# Fitting an antibody to the ribosomal silencing factor RsfS

How do you grip a surface that is greasy in one spot and charged in the next? This site on RsfS, a ribosomal silencing factor from Bacillota, mixes aromatic rings, acidic and basic side chains, and exposed backbone. A binder has to cover the nonpolar parts while finding partners for the polar groups it takes away from water.

Here a script edits an antibody Fv, applying each trial to the running best. All structures and binding outcomes are computed predictions, and nothing has been measured.

Target: MEDKVQLIVKACEDKIGKDIKIIELEKGRAIADYFIIVTGNTPNQTQAIADEVEKVAMENEIEVFSKEGYRDGNWILVDLGDIILHVFTPEFREYYDLERLWSK

Starting design: VH: EVQLQQSGAELVKPGASVKISCKASGYTFTSFLMNWVKQSRGKSLEWIGYIYPDDGDTNYNQRFKGKATLTVDKSSSTAYIQLNSLTSEDSAVYYCARGTHFDQFGLDYWGQGTSVTVSS VL: DIVMTQTTSSLSASLGDRVTISCRASQDIHLALNWYQQKPDGTVKLLLYYVAKRRSGVPSRFSGSGSGTDYSLTISNLEPEDIATYYCQQTRSDPFTFGGGTKLEIK

A model of the two together, with the target as the first chain:
Amino acid sequence: MEDKVQLIVKACEDKIGKDIKIIELEKGRAIADYFIIVTGNTPNQTQAIADEVEKVAMENEIEVFSKEGYRDGNWILVDLGDIILHVFTPEFREYYDLERLWSK
Amino acid sequence: EVQLQQSGAELVKPGASVKISCKASGYTFTSFLMNWVKQSRGKSLEWIGYIYPDDGDTNYNQRFKGKATLTVDKSSSTAYIQLNSLTSEDSAVYYCARGTHFDQFGLDYWGQGTSVTVSS
Amino acid sequence: DIVMTQTTSSLSASLGDRVTISCRASQDIHLALNWYQQKPDGTVKLLLYYVAKRRSGVPSRFSGSGSGTDYSLTISNLEPEDIATYYCQQTRSDPFTFGGGTKLEIK
């Protein structure tokens, strides 16, 4: 699990993702174990981050169950099963504030 | 494509039990929660609970404990709800619906519904 | 239990209209609010989750907003296939609960 999380974080960093936050989810609330939250400054950059994560997932036999919000680019959700990646523009990240809601 | 196919309508007498099936296809059955939802005539939807097919773990709305029992058969990718000691209040349409990997993101695929009518 | 209230049970509008359906929670649900569409034949689909995030395949004329206890679904450019009943659902706390539904009819 830790290796998988770091693999996804590296993919986000390779596309200049900012303010990467890893949130370990509480047992019993979800099948997923982690949120990874990252900022891309524009919808094009959030798309590039999501593309790189999907590429890295494919190369490492990590299933991508869904990718939603890609076209809009303001909040792209990539469901990797035990990891859910959230790629936000700054305004959307501030509004949803997932790290404050789900951090311990 | 994800599909949830439910068993057909049931007409039953008070006091009986029924078991409704929900056959899943188009996805890895053991990777997603399976939820059940009741809709009484002229009423809203009520969440009954979910089962995690991988290990059979269940979470029930307290209002349905003792009324409903959720099970799965992993080999046939089929989820079941059993309703016991039926009364007219149990007459409703029952839906199976797939949950995502995070329970706050809703029920993304629904079966067609199964009508249960408890005759008076 | 958290009570979800859709005050408008039935709403009539014309093709091309913009309609807004309201949903109120009995306590703060921290954006854990989903919207479902139930067609007359009983078919149910998830439209929006977590207030405003559209499921794949849902047209952009469906949008959501809100925070705290007050949320809404907006349908712009109403089309014939939008004849349905719309339900909100909170997933903040067990048991997950639904609003009473708003039936949309086209005049």
């Amino acid at each position: 699990m830790e290796d998988k999380v770091q693999l996804i974080v590296k993919a986000c960093e390779d596309k200049i993702g900012k303010d990467i936050k890893i949130i370990e989810l509480e047992k019993g609330r979800a099948i997923a174990d982690y949120f990874i939250i990252v900022t891309g400054n524009t919808p094009n950059q959030t798309q590039a981050i999501a593309d790189e994560v999907e590429k890295v997932a494919m190369e490492n036999e990590i299933e991508v169950f869904s990718k939603e919000g890609y076209r809009d680019g303001n909040w792209i959700l990539v469901d990797l099963g035990d990891i859910i990646l959230h790629v936000f523009t700054p305004e959307f990240r501030e509004y949803y504030d997932l790290e404050r809601l789900w951090s311990k | 494509e994800v599909q949830l196919q439910q068993s057909g309508a049931e007409l039953v007498k008070p006091g009986a039990s029924v078991k409704i099936s929900c056959k899943a296809s188009g996805y890895t059955f053991t990777s997603f929660l399976m939820n059940w939802v009741k809709q009484s005539r002229g009423k809203s939807l009520e969440w009954i609970g979910y089962i995690y097919p991988d290990d059979g773990d269940t979470n029930y709305n307290q209002r349905f404990k003792g009324k409903a029992t959720l099970t799965v058969d992993k080999s046939s990718s089929t989820a079941y709800i059993q309703l016991n000691s039926l009364t007219s209040e149990d007459s409703a349409v029952y839906y199976c619906a797939r949950g995502t990997h995070f329970d706050q993101f809703g029920l993304d695929y629904w079966g067609q519904g199964t009508s249960v009518t408890v005759s008076s | 239990d958290i009570v979800m209230t859709q005050t408008t049970s039935s709403l009539s509008a014309s093709l091309g209209d913009r309609v807004t359906i309201s949903c109120r929670a009995s306590q703060d649900i921290h954006l854990a609010l989903n919207w479902y569409q139930q067609k007359p034949d009983g078919t149910v689909k998830l439209l929006l989750y977590y207030v405003a995030k559209r499921r794949s395949g849902v047209p952009s004329r469906f949008s959501g907003s809100g925070s705290g206890t007050d949320y809404s679904l907006t349908i712009s450019n109403l089309e014939p296939e939008d004849i349905a009943t719309y339900y909100c659902q909170q997933t903040r706390s067990d048991p997950f609960t639904f609003g009473g539904g708003t039936k949309l009819e086209i005049k």

Antibody residues are marked HC (heavy chain) or LC (light chain), and unmarked residues belong to the target. Numbering is sequential along each chain, with no antibody scheme applied.

## Trial 1: HC Leu33→Asn / HC Asp103→Gly / LC Leu31→Lys

At the start, HC Leu33 rests on Ile31, HC Asp103 forms a salt bridge with Arg29, and LC Leu31 lies against the helical Tyr95 and Tyr96. The variant is predicted to bind much more weakly. It has no reliable placement on the target, so contacts cannot tell us which edit is responsible.

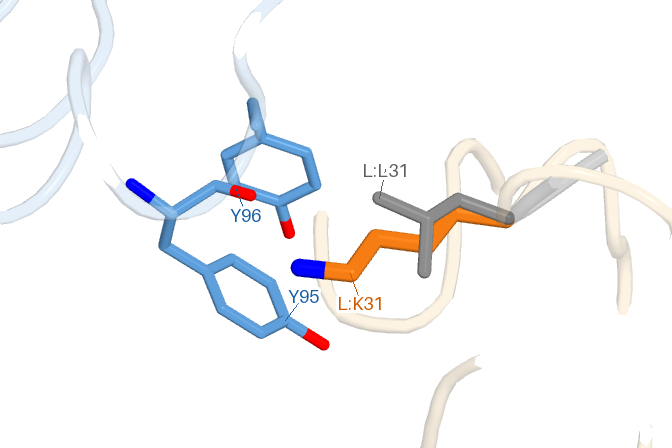
LC Leu31→Lys near Tyr95 and Tyr96, with the variant overlaid on the earlier pose, the old side chain gray, the new one orange and target residues blue. Each close-up shows one of several predicted models, with close polar atoms joined by dashes; the discussion ignores those that don't recur across predictions.

## Trial 2: HC Leu33→Asn / HC Phe102→Ala / LC His30→Asp

HC Leu33 touches Ile31, and LC His30 touches Leu101. In CDR-H3, HC Phe102 sits among Leu25, Ala30, Phe35 and Trp102. Together the edits are predicted to be beneficial, and all three enter the running best.

HC Asn33 still meets Ile31, and HC Ala102 keeps Phe35 and Trp102, while HC Phe105 now reaches Phe35. LC Asp30 retains Leu101 and adds a salt bridge to Arg100. That charge pair plausibly helps, although no edit is isolated here.

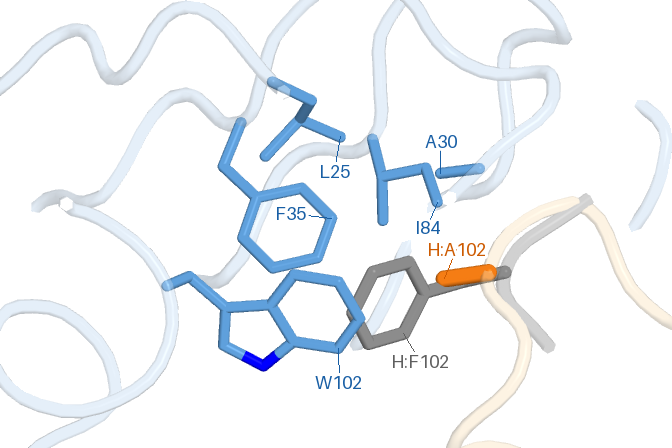
HC Phe102→Ala with Leu25, Ala30, Phe35, Ile84 and Trp102.

## Trial 3: LC Leu31→Lys

LC Leu31, in CDR-L1, now leans on Tyr96. With lysine in its place, the modelled interaction gets much weaker, and no dependable pose emerges. In these surroundings, a charged amine is probably a poor substitute for leucine against an aromatic ring.

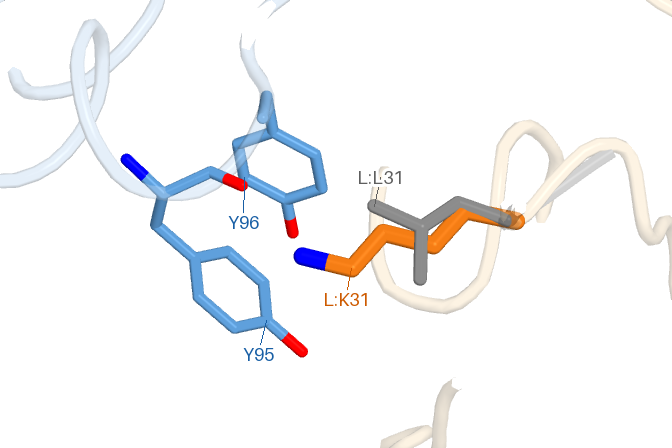
LC Leu31→Lys beside Tyr95 and Tyr96, with the variant overlaid on the earlier pose.

## Trial 4: HC Asn33→Leu / HC Asp103→Leu / HC Gln104→Pro

HC Asn33 contacts Ile31, HC Asp103 grazes Gly28 and Arg29, and HC Gln104 touches Leu101 and hydrogen-bonds to Trp102. The variant underperforms in silico.

HC Leu33 only brushes Ile31, HC Leu103 finds Trp102, and HC Pro104 meets Ala30. Nearby, HC His101 loses its backbone hydrogen bonds to Ile31 and Ala32. Proline restricts backbone geometry and may pull CDR-H3 out of register, though the other edits could contribute.

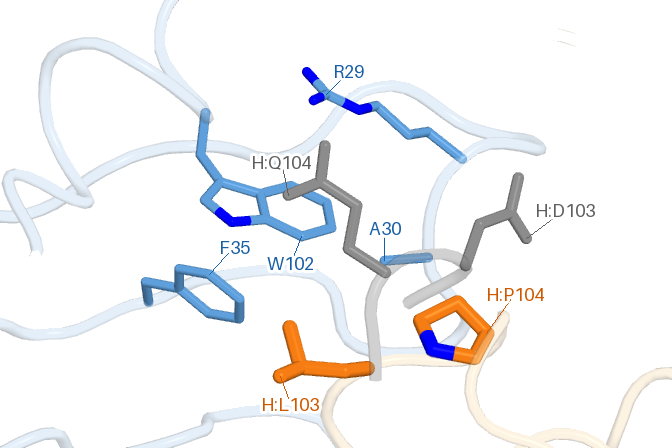
HC Gln104→Pro / HC Asp103→Leu near Arg29, Ala30, Phe35 and Trp102, with the old binder overlaid on the new pose.

## Trial 5: HC Gln104→Pro / LC Leu31→Lys

Both original residues face helical parts of the target: HC Gln104 at Leu101 and Trp102, LC Leu31 at Tyr96. The pair of edits is predicted to be harmful.

HC Pro104 touches Ala30 and Trp102, while LC Lys31 lies along Tyr95 and hydrogen-bonds to its backbone. These contacts apparently fail to repay the losses, which include the backbone bond from HC His101 to Ile31 and the packing of LC Tyr50 against Tyr96.

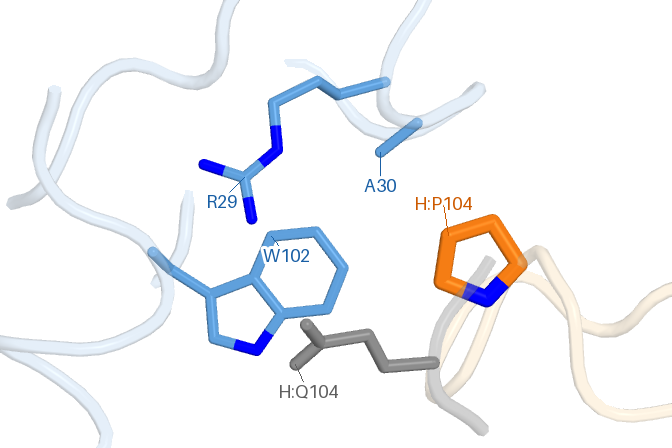
HC Gln104→Pro near Arg29, Ala30 and Trp102, with the old binder overlaid on the new pose.

## Trial 6: LC Ala52→Arg

LC Ala52, in CDR-L2, makes only glancing contact with Tyr96. The arginine variant is predicted to bind far more weakly.

LC Arg52 reaches Tyr95, but the antibody shifts and HC Ala102 leaves Trp102. Accommodating a bulky positive group beside these tyrosines seems to disturb the fit elsewhere.

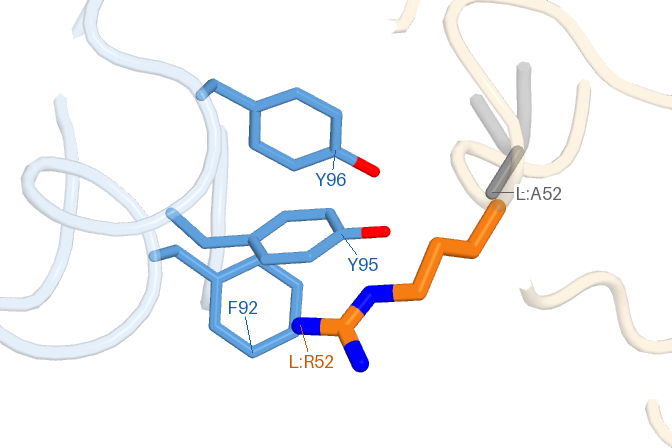
LC Ala52→Arg with Phe92, Tyr95 and Tyr96.

## Trial 7: LC Tyr49→His / LC Lys53→His / LC Arg54→Asn

The framework residue LC Tyr49 hydrogen-bonds to Glu68 and touches Leu77. LC Lys53 bonds to the strand backbone at Glu68 and Trp75, and LC Arg54 pairs with Asp72. Replacing all three is predicted to be deleterious.

LC His49 scarcely reaches Leu77, LC His53 keeps the backbone bond only to Trp75, and LC Asn54 has no lasting partner. The likely cost is the loss of hydrogen bonds and positive charge facing an acidic patch.

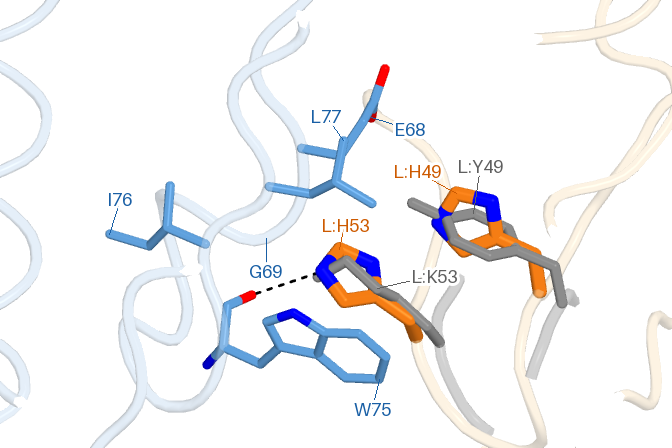
LC Lys53→His / LC Tyr49→His with Glu68, Trp75 and Leu77.

## Trial 8: HC Asp103→Gly / LC Leu31→Lys

HC Asp103 skims Gly28 and Arg29, and LC Leu31 rests on Tyr96. This variant underperforms badly in silico and yields no trustworthy pose. The lysine alone causes a large drop in trial 3, so glycine's own effect is unclear, beyond offering no rescue.

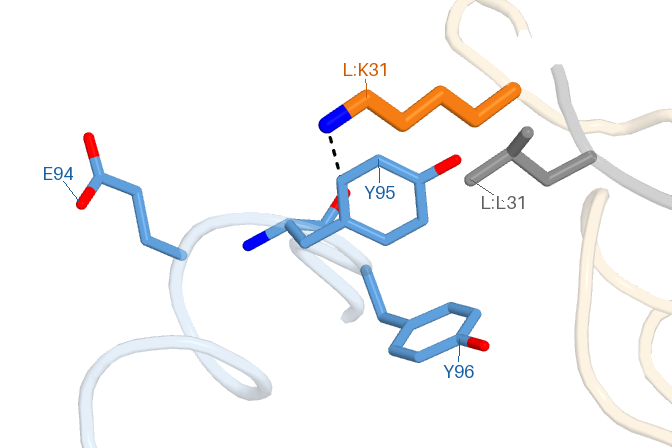
LC Leu31→Lys with Glu94, Tyr95 and Tyr96.

## Trial 9: HC Asn33→Leu / HC Gln104→Pro / LC Asp30→Tyr

HC Asn33 meets Ile31, HC Gln104 meets Leu101 and Trp102, and LC Asp30 pairs with Arg100. After the edits, the modelled interaction gets far weaker.

HC Leu33 keeps Ile31, and HC Pro104 moves against Arg29 and Ala30. LC Tyr30 touches Arg100 but cannot form the salt bridge. HC His101 again loses its backbone bonds to Ile31 and Ala32, so damage on both chains may add up.

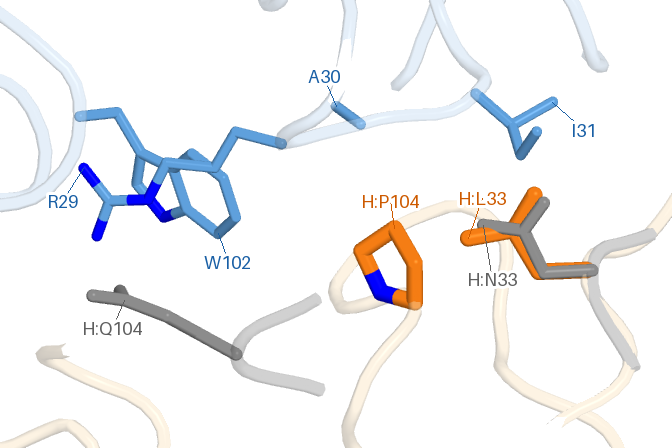
HC Gln104→Pro / HC Asn33→Leu near Arg29, Ala30, Ile31 and Trp102, with the old binder overlaid on the new pose.

## Trial 10: HC Asp54→Lys / LC Ser56→Asn

HC Asp54, in CDR-H2, has no consistent target contact, and LC Ser56 just brushes Lys67 and Glu68. The variant is predicted to bind more tightly and becomes the running best.

LC Asn56 hydrogen-bonds to the Lys67 backbone and sits against Glu68, while LC Tyr50 gains a backbone hydrogen bond with Tyr96. Asparagine's longer reach is an appealing explanation. HC Lys54 still lacks a partner, but its charge reversal could act at a distance.

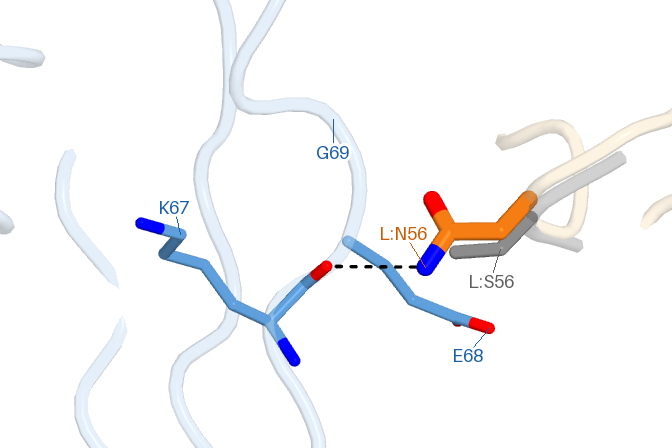
LC Ser56→Asn with Lys67, Glu68 and Gly69.

## Trial 11: HC Gln104→Gly / LC Leu31→Lys / LC Ala52→Met

HC Gln104 now touches Trp102, LC Leu31 covers Tyr95 and Tyr96, and LC Ala52 grazes Tyr96. The combination is predicted to be neutral and is not carried forward.

HC Gly104 lets go of the target, LC Lys31 bonds to the Tyr95 backbone, and LC Met52 spreads over Phe92, Tyr95 and Tyr96. Methionine may supply the nonpolar cover lost with leucine, though this trial cannot separate the effects.

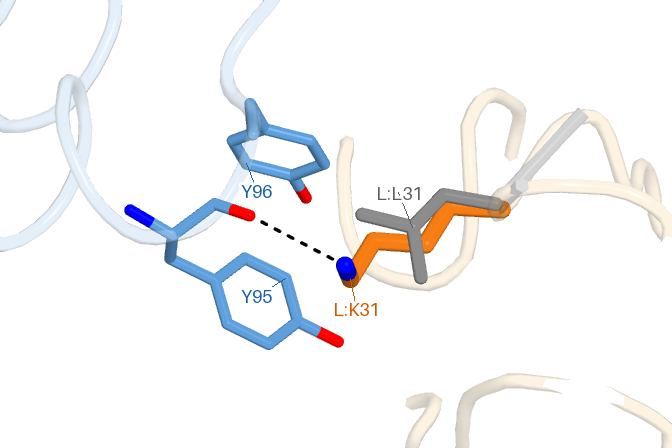
LC Leu31→Lys with Tyr95 and Tyr96.

## Trial 12: HC Ser31→Tyr / HC Asp103→Gln / LC Tyr49→Asn

HC Ser31 lies against Phe65, HC Asp103 lightly contacts the Arg29 loop and Trp102, and LC Tyr49 hydrogen-bonds to Glu68. The edits are predicted to be strongly deleterious. Crowding at Phe65 or losing the Glu68 bond might be responsible, but there is no reliable pose to check.

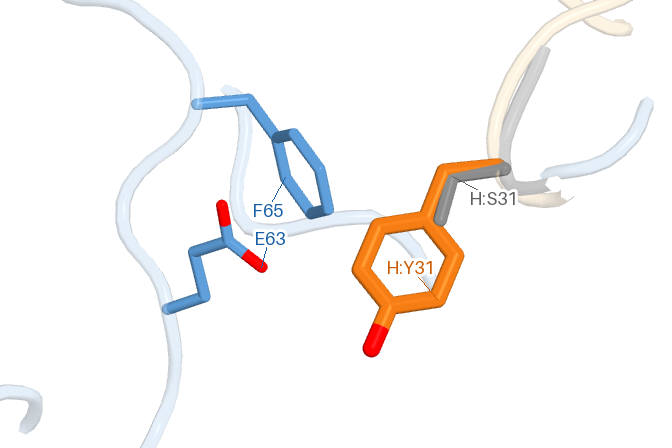
HC Ser31→Tyr near Glu63 and Phe65, with the variant overlaid on the earlier pose.

## Trial 13: HC Gln104→Thr

HC Gln104 rests against Trp102. The shorter, branched threonine outperforms it in silico and joins the running best.

HC Thr104 hydrogen-bonds to the backbone of Gly28 and Arg29, and its own backbone pairs with that of Arg29. HC Tyr50 now engages Gly28 too. Meanwhile, HC Ala102 trades Phe35 for Ile84, and HC Ser31 and HC Phe32 leave Phe65. A hydroxyl held close to the main chain seems to suit this target loop well enough to outweigh the lost packing.

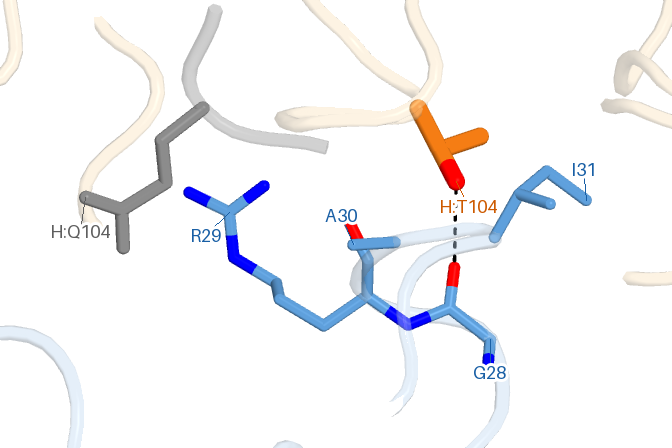
HC Gln104→Thr near Gly28, Arg29, Ala30 and Ile31, with the old binder overlaid on the new pose.

## Trial 14: HC Tyr50→Ser

HC Tyr50, in CDR-H2, lies on Gly28 and hydrogen-bonds to its backbone. The serine variant is predicted to bind more weakly.

HC Ser50 makes no stable contact, and HC Asp103 loses a salt bridge with Arg29, although CDR-H1 returns to Phe65. Serine also has a hydroxyl, but probably cannot span the gap that the ring bridges.

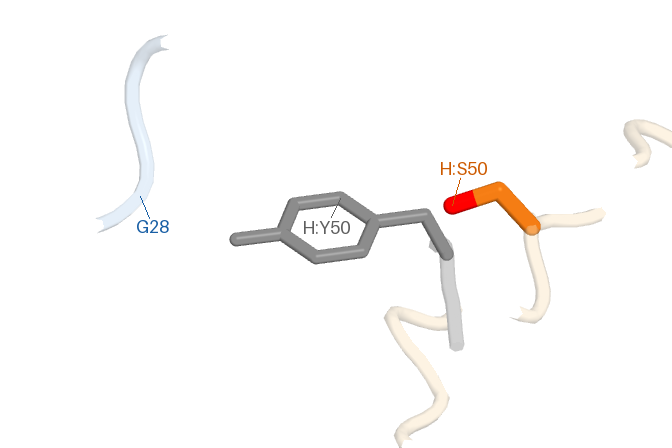
HC Tyr50→Ser with Gly28.

## Trial 15: HC Asp103→Glu / LC Asn56→Leu

HC Asp103 pairs with Arg29 and touches Trp102, while LC Asn56 bonds to the Lys67 backbone and contacts Glu68. With both replaced, the modelled interaction gets weaker.

HC Glu103 touches Arg29 without the salt bridge, and HC Thr104 loses its bond to Gly28. LC Leu56 keeps Glu68, but its side chain cannot hydrogen-bond to Lys67. Either edit could explain the decline, since one alters reach and the other removes polarity.

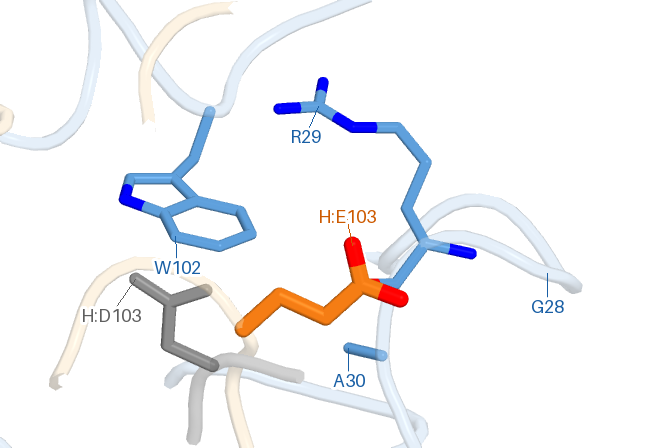
HC Asp103→Glu with Gly28, Arg29, Ala30 and Trp102.

## The final design

The overall best comes from trial 13 and is predicted to bind much more tightly than the start, with a confidently modelled interface. It carries HC Leu33→Asn / HC Asp54→Lys / HC Phe102→Ala / HC Gln104→Thr / LC His30→Asp / LC Ser56→Asn.

Final design: VH: EVQLQQSGAELVKPGASVKISCKASGYTFTSFNMNWVKQSRGKSLEWIGYIYPKDGDTNYNQRFKGKATLTVDKSSSTAYIQLNSLTSEDSAVYYCARGTHADTFGLDYWGQGTSVTVSS VL: DIVMTQTTSSLSASLGDRVTISCRASQDIDLALNWYQQKPDGTVKLLLYYVAKRRNGVPSRFSGSGSGTDYSLTISNLEPEDIATYYCQQTRSDPFTFGGGTKLEIK

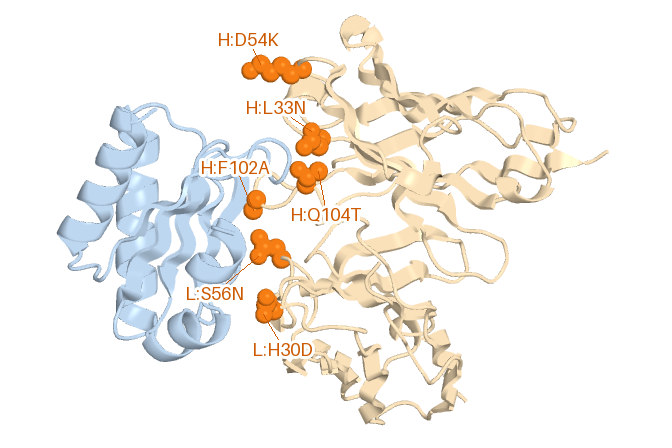
The final complex, with the target pale blue, the binder pale orange and side chains that differ from the start as orange spheres.

## What RsfS wants from a binder

Along the loop from Gly28 to Ala32, the predictions favor backbone hydrogen bonds, supplied by the main chain of HC His101, a short hydroxyl side chain at HC Thr104 and a long one at HC Tyr50. Single edits support the last two. A large ring at HC position 102 appears dispensable.

Around Lys67, Glu68 and Asp72, they favor hydrogen-bond donors and positive charge, as in LC Tyr49, LC Lys53, LC Arg54 and LC Asn56. The target's Arg29 and Arg100 are matched by HC Asp103 and LC Asp30. These preferences rest on combined edits and are less certain.

Beside Tyr95 and Tyr96, the models prefer nonpolar cover such as LC Leu31. They argue against arginine at LC position 52 and lysine at LC position 31, which breaks even only alongside LC Met52 and HC Gly104 in a later design. They also disfavor proline at HC position 104, since every variant carrying it loses the backbone bond between HC His101 and Ile31 and is predicted to bind more weakly.